Student: The target is a bacterial PIN domain-containing protein: MEQKIIDTNIILRFLTKDDESLYRRAVDIFRKAESGEYRLVVKPIVVAEVAFVLESFYKQKRLQIADALKVFLSQKWLKVEERKVLLSLWGSYEDGQHFVDSYLLATAREQKVGLLTFDKQLSKQI

The starting nanobody, numbered sequentially, is: QVQLVETGGGLVQPGGSLRLSCTASGFIFGEALMTWYRQAPGKQRELVAVIFFGGTSANYTDSVRGRFTISRDNTKNMVYLQMNSLKPEDTAVYYCNVFFGDSWGQGTQVTVSS

In silico complex, binder last:
């Protein structure tokens, strides 16, 4: 099955619907992937950028961002790199941690390794 | 204009079942992911379930997984929520919506009480 990497803007247009034409194109991309025409690859850095843009530019609340991305990343017809880590970070994110810090914490827990940081808030959660 | 009309709520005993319906209009239904949300008194609206375009992909919040089933009929522009094994904590106003949408109907009240 052919694989294709998806960029941040396709996900953002799909979620925000702020451009009708690009929304319809994003729908077509996801519909074809769901039907098995190809496999979409979702990179962790793209997820981080989507979360950042939704919060900072679109002013979405963290609960709504987490809900949307948990649903999106749970789809079996997507190839989500580091899916388990990416699905497990949202508790920390919803509690106020930045996405990257939440991701690092989830990664350290999954890999059973230490996390070195100068951030006192993050240190308390290790 | 996006319009969403929820029906099927009511009073039911714990362990009972209800089937909620949502009639949707004002958008191309087959291009939308459809959702059910609920809001208990004094709480934020929370996602319950989502269903993808063809009706074969669905996701649920943990508290309802295995008890609730979302489905859709793209020929009738309808989305459904079958709720089984209802618990008092399922008491809420239930809303359907387009995924990540900001237009809301009046919702339908579900009350689970002995």
């Amino acid at each position: 099955m052919e694989q294709k990497i998806i960029d941040t803007n396709i996900i953002l247009r799909f979620l925000t619907k702020d451009d009708e034409s690009l929304y319809r194109r994003a729908v077509d991309i996801f519909r074809k992937a769901e039907s098995g025409e190809y496999r979409l690859v979702v990179k962790p850095i793209v997820v981080a950028e989507v979360a950042f843009v939704l919060e900072s530019f679109y002013k979405q609340k963290r609960l709504q961002i987490a809900d949307a991305l948990k649903v999106f990343l749970s789809q079996k017809w997507l190839k989500v790199e580091e899916r388990k880590v990416l699905l497990s970070l949202w508790g920390s994110y919803e509690d106020g941690q930045h996405f990257v810090d939440s991701y690092l914490l989830a990664t350290a827990r999954e890999q059973k390794v230490g996390l070195l940081t100068f951030d006192k808030q993050l240190s308390k959660q290790i | 204009q996006v319009q969403l009309v929820e029906t099927g709520g009511g009073l039911v005993q714990p362990g009972g079942s209800l089937r909620l319906s949502c009639t949707a209009s004002g958008f191309i239904f087959g291009e939308a992911l459809m959702t059910w949300y609920r809001q208990a008194p004094g709480k934020q609206r929370e996602l319950v379930a989502v269903i993808f375009f063809g009706g074969t992909s669905a996701n649920y919040t943990d508290s309802v997984r295995g008890r609730f089933t979302i489905s859709r009929d793209n020929t009738k522009n309808m989305v459904y929520l079958q709720m089984n094994s209802l618990k008092p904590e399922d008491t809420a106003v239930y809303y359907c919506n387009v995924f990540f949408g900001d237009s809301w109907g009046q919702g339908t009240q579900v009350t689970v009480s002995s």

Tutor: The structures and binding effects here are computed, not measured, and may be mistaken.

Student: The first step makes E31D, S57G, V98L and F100R in the binder. On the target, Glu31 pairs with Arg24, Ser57 hydrogen-bonds to Glu34 and Trp77, Val98 grazes Lys17, and Phe100 lies against Leu15, Leu54, Gln60, Gln64 and Ala68. What happens?

Tutor: The set is predicted to impair binding, so the starting design remains the template, our best so far. Asp31 switches to the target's Arg31, Gly57 loses Trp77, and Leu98 makes no lasting contact. Arg100 forms hydrogen bonds but stops packing on either leucine, perhaps because a charged group suits that greasy patch poorly.

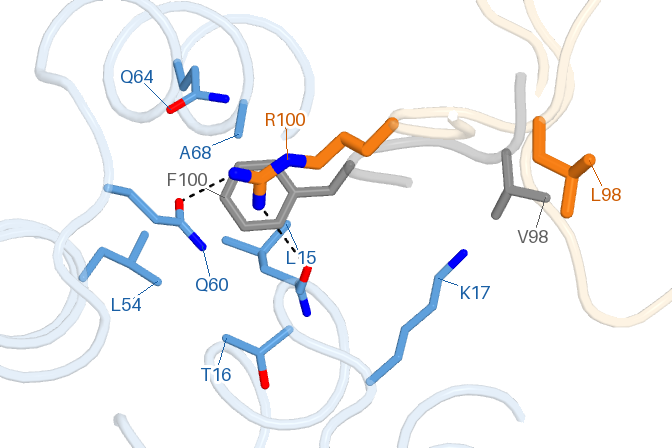
F100R and V98L near target Leu15, Lys17, Leu54 and Gln60, with old side chains gray, new ones orange and target residues blue. Each close-up shows one of several predicted models, with close polar atoms joined by dashes; a bond that most other predictions lack is treated as absent in the text.

Student: What about G54R with F99Y? The binder's Gly54 has no stable contact, while Phe99 in CDR3 touches target Leu15, Ala68 and Val71 and bonds to Lys17 through its backbone.

Tutor: This pair is predicted to diminish binding. Arg54 only skims the target's Arg31 and Ser35, while Tyr99 adds Phe14 and a hydrogen bond to Ala68's backbone. These gains don't explain the decline.

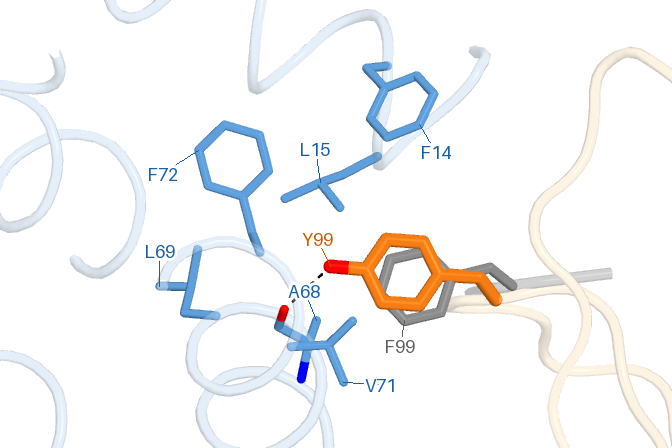
F99Y beside target Phe14, Leu15, Ala68 and Val71.

Student: Next come L33R, F52L, N59H and F100S. Leu33 touches target Phe14, Phe52 meets Val71, Gln75 and Trp77, Asn59 hydrogen-bonds to Gln75, and Phe100 covers the leucine patch.

Tutor: They are predicted to impair binding severely, and no reliable bound arrangement emerges. Removing two aromatic rings while putting a charge beside the target's Phe14 plausibly costs too much hydrophobic contact.

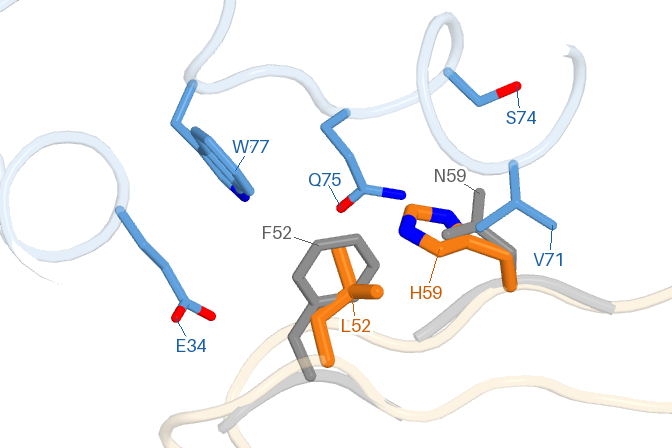
N59H and F52L laid onto the template's pose, near target Val71, Gln75 and Trp77.

Student: And I28V with F100W? Ile28 in CDR1 brushes target Arg24, and Phe100 still sits against Leu15 and Leu54.

Tutor: Predicted binding is about the same, so the template stays. Val28 remains peripheral. Trp100 keeps the old packing and adds a hydrogen bond to the backbone of target Gln64, so this site seems to accept a larger ring.

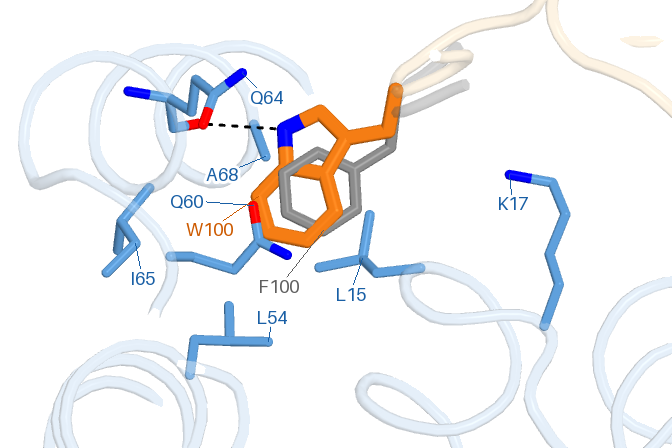
F100W among target Leu15, Leu54, Gln64 and Ala68.

Student: Suppose we combine E31D and F52W. Besides its salt bridge to target Arg24, Glu31 touches Tyr23 and Val27. Phe52 in CDR2 rests on Val71, Gln75 and Trp77.

Tutor: The combination is predicted to boost binding and becomes the template. Asp31 keeps Tyr23 and Val27 but forms its salt bridge with the target's Arg31. Trp52 trades Val71 for Phe14 and Phe30 while keeping Gln75 and Trp77. The broader ring may fill this aromatic region better, although either replacement could be responsible.

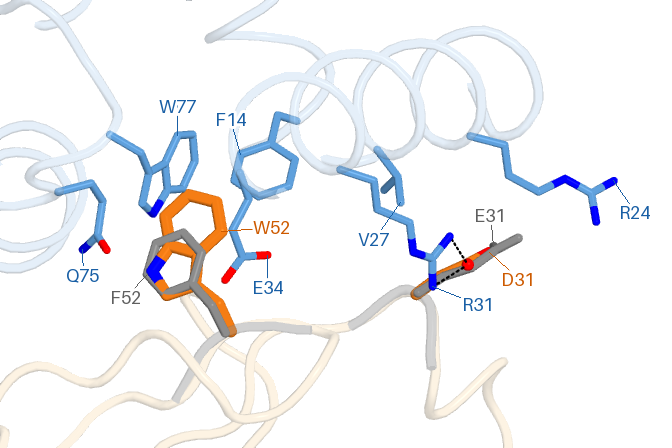
F52W and E31D with target Phe14, Arg24, Arg31 and Trp77.

Student: How do W52A and F99L fare? Trp52 has those aromatic neighbours, and Phe99 contacts target Leu15, Lys17, Ala68 and Val71.

Tutor: Together they are predicted to diminish binding. Ala52 reaches only the target's Glu34 and Trp77, while Leu99 keeps its packing but loses the backbone bond to Lys17. A methyl group probably leaves much of the tryptophan's space empty.

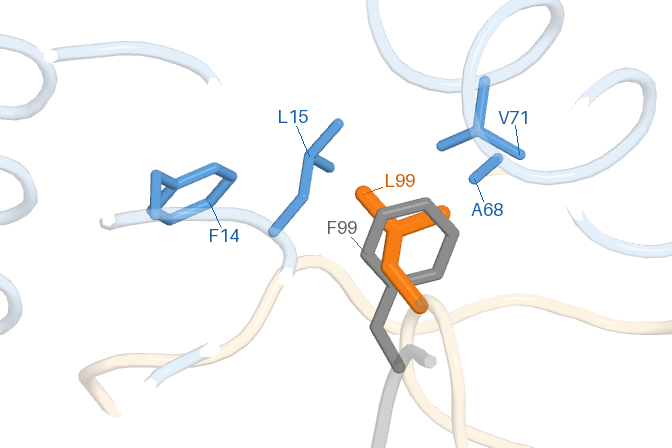
F99L near target Phe14, Leu15, Ala68 and Val71.

Student: Then take D31V and F99W. Asp31 pairs with target Arg31, and Phe99 lies on Leu15, Ala68 and Val71.

Tutor: This step is predicted to impair binding sharply. Val31 retains Tyr23 and Val27 on the target but offers Arg31 no polar partner. Trp99 reaches Phe14 and Phe72 as well, yet touching more need not mean fitting better. The lost polar pairing, crowding by the larger ring, or both may be to blame.

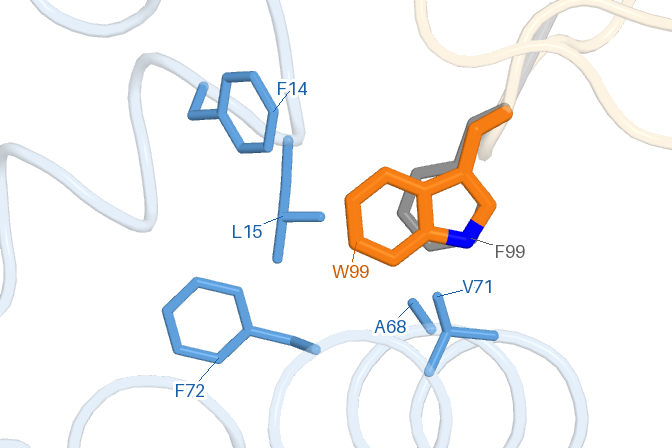
F99W among target Phe14, Leu15, Val71 and Phe72.

Student: What of D31M, L33F, F53V and N59R? On the target, Asp31 pairs with Arg31, Leu33 touches Phe14, and Asn59 bonds to Gln75. Phe53 in CDR2 nestles among Phe14, Val27, Phe30 and Arg31.

Tutor: These are predicted to diminish binding greatly. Phe33 gains contacts, but Met31 only grazes the target's Tyr23, Val53 keeps just Arg31, and Arg59 exchanges the Gln75 bond for contact with Val71. Losing polar links and hydrophobic packing together is the likely cost.

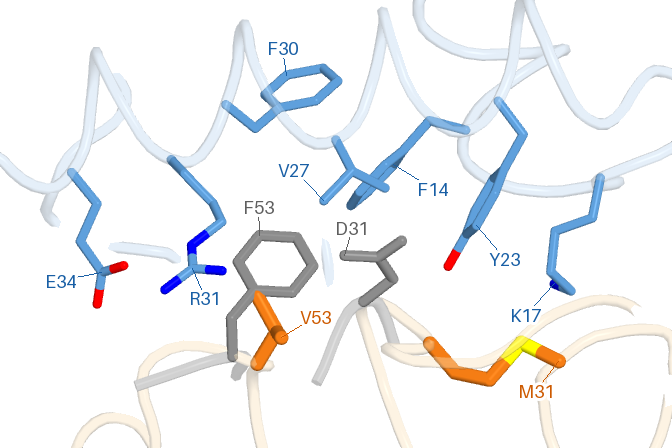
F53V and D31M near target Tyr23, Val27, Phe30 and Arg31.

Student: Now consider F99L with D102N, both in CDR3. Phe99 touches target Leu15, Ala68 and Val71, while Asp102 has no regular partner.

Tutor: Binding is predicted to stay about level, and the template is unchanged. Leu99 keeps target Ala68 and the backbone bond to Lys17, and Asn102 stays free. A ring seems dispensable at 99, which points toward W52A as the trouble in the earlier pairing.

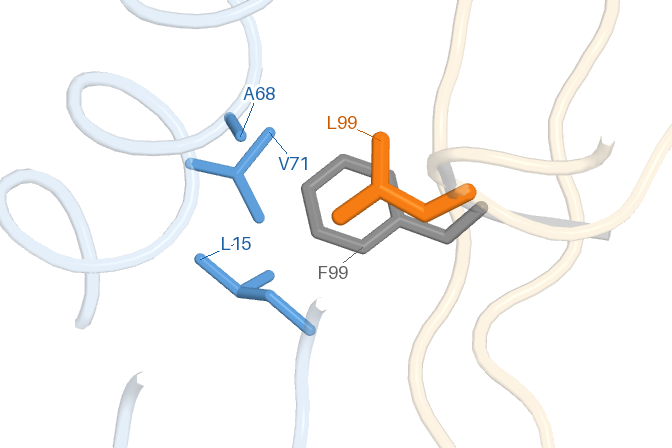
F99L beside target Leu15, Ala68 and Val71.

Student: How about F53L and S57T? Phe53 sits among target Phe14, Val27, Phe30 and Arg31, and Ser57 hydrogen-bonds to Glu34 and Trp77.

Tutor: The two are predicted to impair binding. Leu53 retains only the target's Arg31, and Thr57 only Glu34. Leucine is hydrophobic too, but apparently lacks the reach and flat shape to fill this pocket.

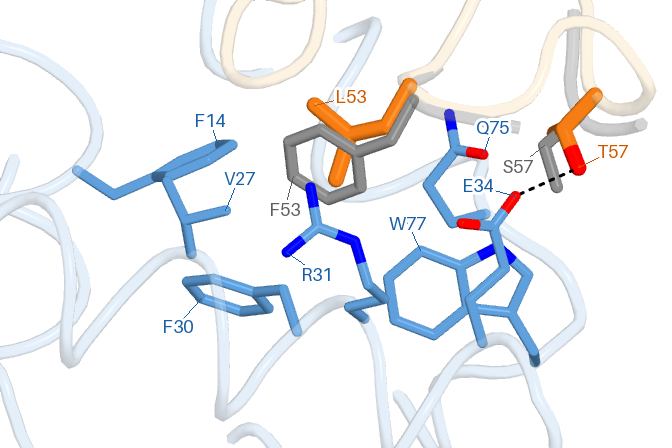
F53L and S57T with target Phe14, Phe30, Arg31, Glu34 and Trp77.

Student: And G30A with F53Y? The backbone of the binder's Gly30 bonds to target Arg31, and Phe53 occupies that same pocket.

Tutor: This too is predicted to diminish binding. Ala30 preserves the backbone bond, while Tyr53 keeps the target's Val27 and Arg31 but loses Phe14 and Phe30. Its hydroxyl may be unwelcome in the nonpolar interior.

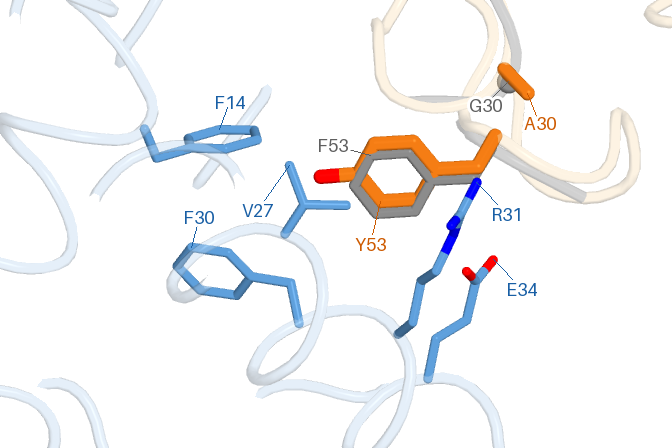
F53Y and G30A near target Phe14, Val27, Phe30 and Arg31.

Student: Another step pairs F53I with S57N, again replacing the ring in the pocket and the serine bonded to target Glu34 and Trp77.

Tutor: It is predicted to impair binding. Asn57 still touches both target residues, though it bonds only to Glu34. Ile53 holds just Arg31, as valine and leucine did, which suggests that aliphatic side chains fit here poorly.

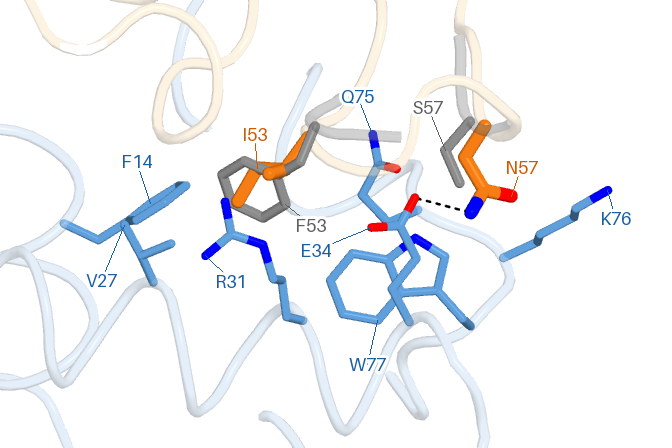
F53I and S57N near target Phe14, Arg31, Glu34 and Trp77.

Student: What do G30N and D31N do in CDR1? Both old residues engage target Arg31, Gly30 through its backbone and Asp31 through a salt bridge.

Tutor: They leave predicted binding essentially unchanged, and neither is kept. Asn30 maintains the backbone bond, and Asn31 replaces the salt bridge with a hydrogen bond. The target's Arg31 seems to need a polar partner more than a charged one.

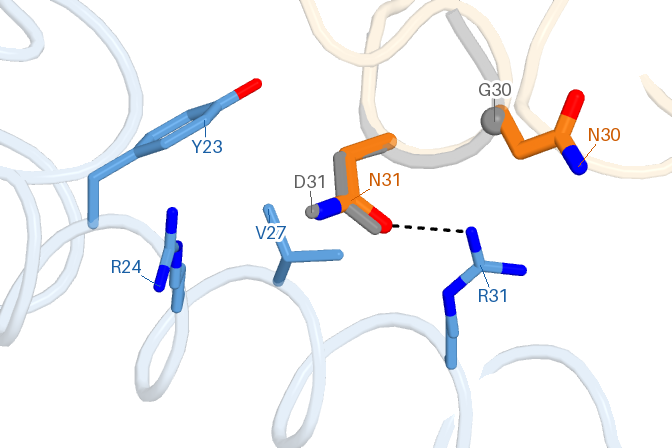
D31N and G30N beside target Tyr23, Val27 and Arg31.

Student: Next are L33V, T56R, G101N and D102N. Leu33 touches target Phe14 and Thr56 hydrogen-bonds to Glu34, while Gly101 and Asp102 make no consistent contact.

Tutor: The four are predicted to improve binding, and all enter the template. Val33 keeps the target's Phe14, Arg56 leaves Glu34 to lie against Ser35, Asn101 brushes Gln64, and Asn102 hydrogen-bonds to it. That new link at the edge may help, but D102N brought no gain alongside F99L, so the credit belongs to the group.

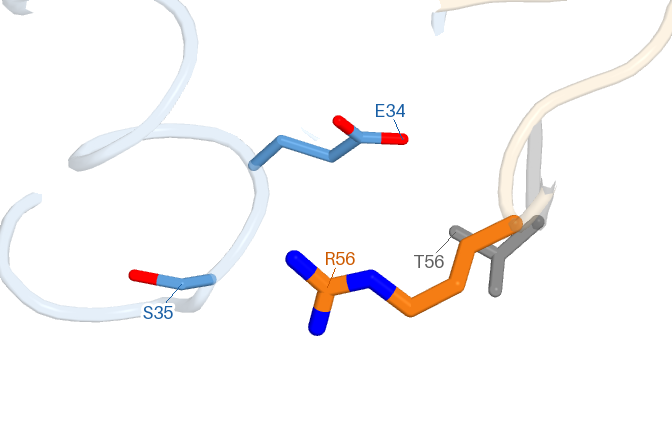
T56R beside target Glu34 and Ser35.

Student: What follows from I28T and G30S? Ile28 skims target Glu20 and Arg24, and Gly30 has its backbone bond to Arg31.

Tutor: No real shift in binding is predicted, so the template stands. Thr28 has no lasting target contact and Ser30 keeps the bond. A link made by the main chain can presumably survive several different side chains.

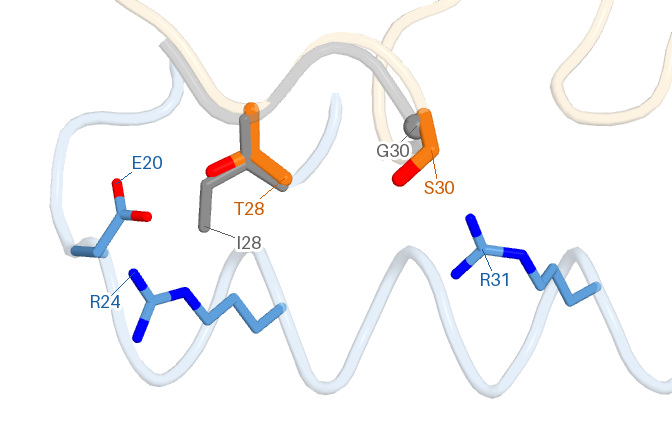
G30S and I28T near target Glu20, Arg24 and Arg31.

Student: And A58T with F99L? Ala58 in CDR2 has no firm contact. Phe99 now touches target Phe14 as well as Leu15, Lys17, Ala68 and Val71.

Tutor: This pair is predicted to boost binding, and both carry forward. Thr58 stays off the target. Leu99 releases Phe14 and Leu15 but keeps the rest, and the binder's framework Tyr37 gains a hydrogen bond to target Asp67. The smaller side chain may let the nanobody settle differently, though F99L gave no gain in its earlier settings and Thr58 could act indirectly.

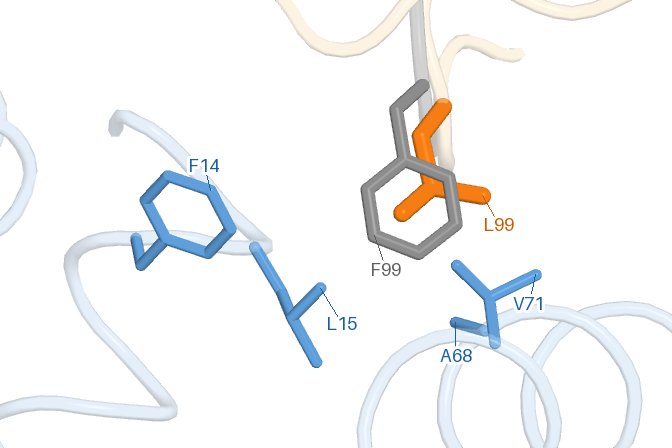
F99L with target Phe14, Leu15, Ala68 and Val71.

Student: What about W52R and F53M? In this template Trp52 touches target Phe14, Val71, Phe72, Gln75 and Trp77, while Phe53 meets Phe14, Val27, Phe30 and Arg31.

Tutor: They are predicted to diminish binding drastically, leaving no trustworthy model of the complex. Two neighbouring rings give way to flexible chains, one of them charged, which probably dismantles the hydrophobic centre of the interface.

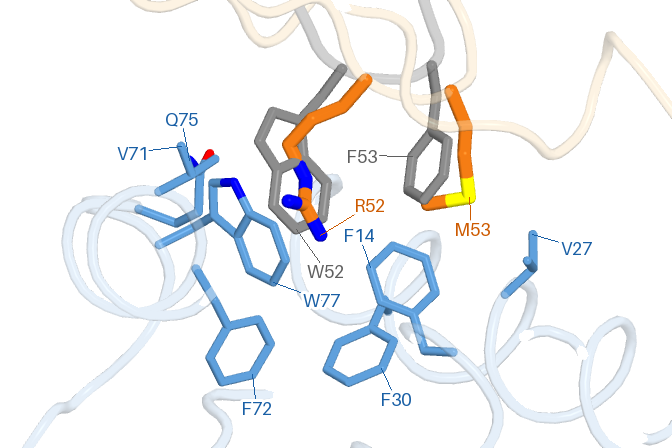
W52R and F53M near target Phe14, Phe30, Phe72 and Trp77.

Student: Then V98I with F100M? Val98 grazes target Lys17. Phe100 contacts Leu15, Thr16, Leu54, Gln60, Gln64, Ile65 and Ala68.

Tutor: Predicted binding holds roughly steady, and the template does not change. Ile98 stays marginal, while Met100 keeps both target leucines, Gln60 and Ala68. This patch appears to want hydrophobic bulk without insisting on a ring.

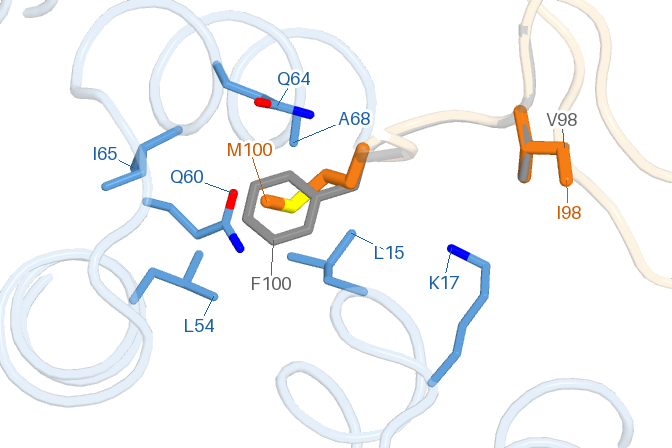
F100M and V98I near target Leu15, Lys17, Leu54 and Ala68.

Student: And W52Y with L99F? Trp52 spans target Phe14, Val71, Phe72, Gln75 and Trp77, and Leu99 rests on Ala68 and Val71.

Tutor: The pair is predicted to impair binding markedly. Phe99 regains the target's Leu15, but Tyr52 keeps only Gln75 and Trp77, and the binder's Asn59 loses its bond to Gln75. Since earlier templates accommodated Phe99, the loss of hydrophobic packing at 52 is the likelier cause, though both may contribute.

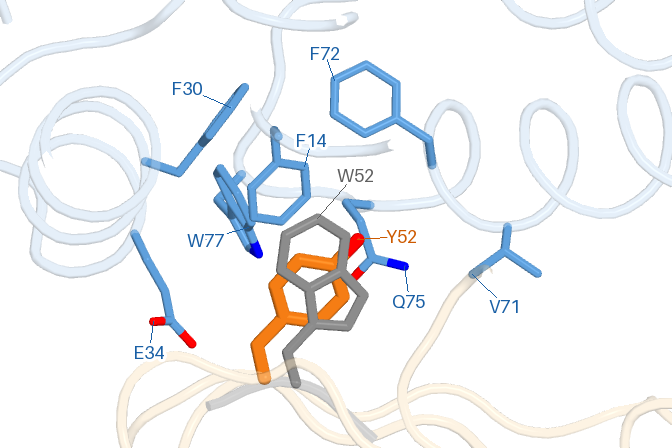
W52Y among target Phe14, Val71, Phe72, Gln75 and Trp77.

Student: Which design comes out best overall?

Tutor: The one carrying E31D, L33V, F52W, T56R, A58T, F99L, G101N and D102N, which is predicted to improve binding greatly over the start and has a confidently modelled interface: QVQLVETGGGLVQPGGSLRLSCTASGFIFGDAVMTWYRQAPGKQRELVAVIWFGGRSTNYTDSVRGRFTISRDNTKNMVYLQMNSLKPEDTAVYYCNVLFNNSWGQGTQVTVSS

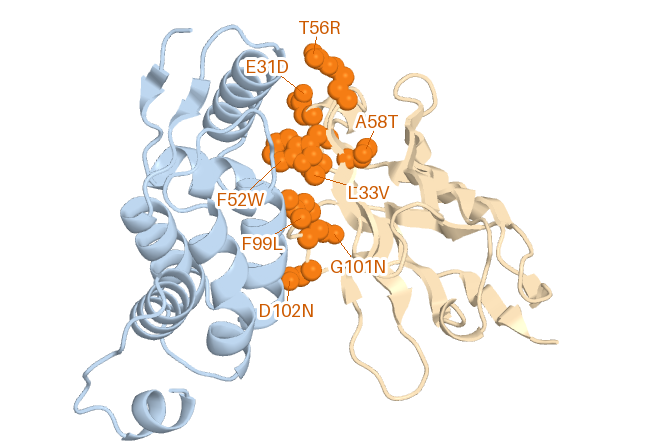
The whole final complex, with the target pale blue, the binder pale orange and side chains that differ from the start as orange spheres.

Student: So what does this target want from a binder?

Tutor: The predictions favor a hydrophobic core built from binder positions 52, 53 and 100. Trp52 spans the target's Phe14, Val71, Phe72 and Trp77, and Phe53 fills the pocket by Val27 and Phe30. Position 100 takes phenylalanine, tryptophan or methionine against target Leu15 and Leu54. Moderate nonpolar side chains, such as Val33 and Leu99, suffice alongside.

Around that core, they favor aspartate or asparagine at binder position 31 facing target Arg31. The best design also bonds Ser57 to target Glu34 and Trp77, Asn59 to Gln75, Tyr37 to Asp67, and Asn102 to Gln60 and Gln64. Binder positions 28 and 30 look tolerant.

Because the replacements came in groups, the warnings are inferences: avoid charged or small residues in the core, tyrosine at 52, departures from phenylalanine at 53, nonpolar residues at 31, and rings larger than phenylalanine at 99.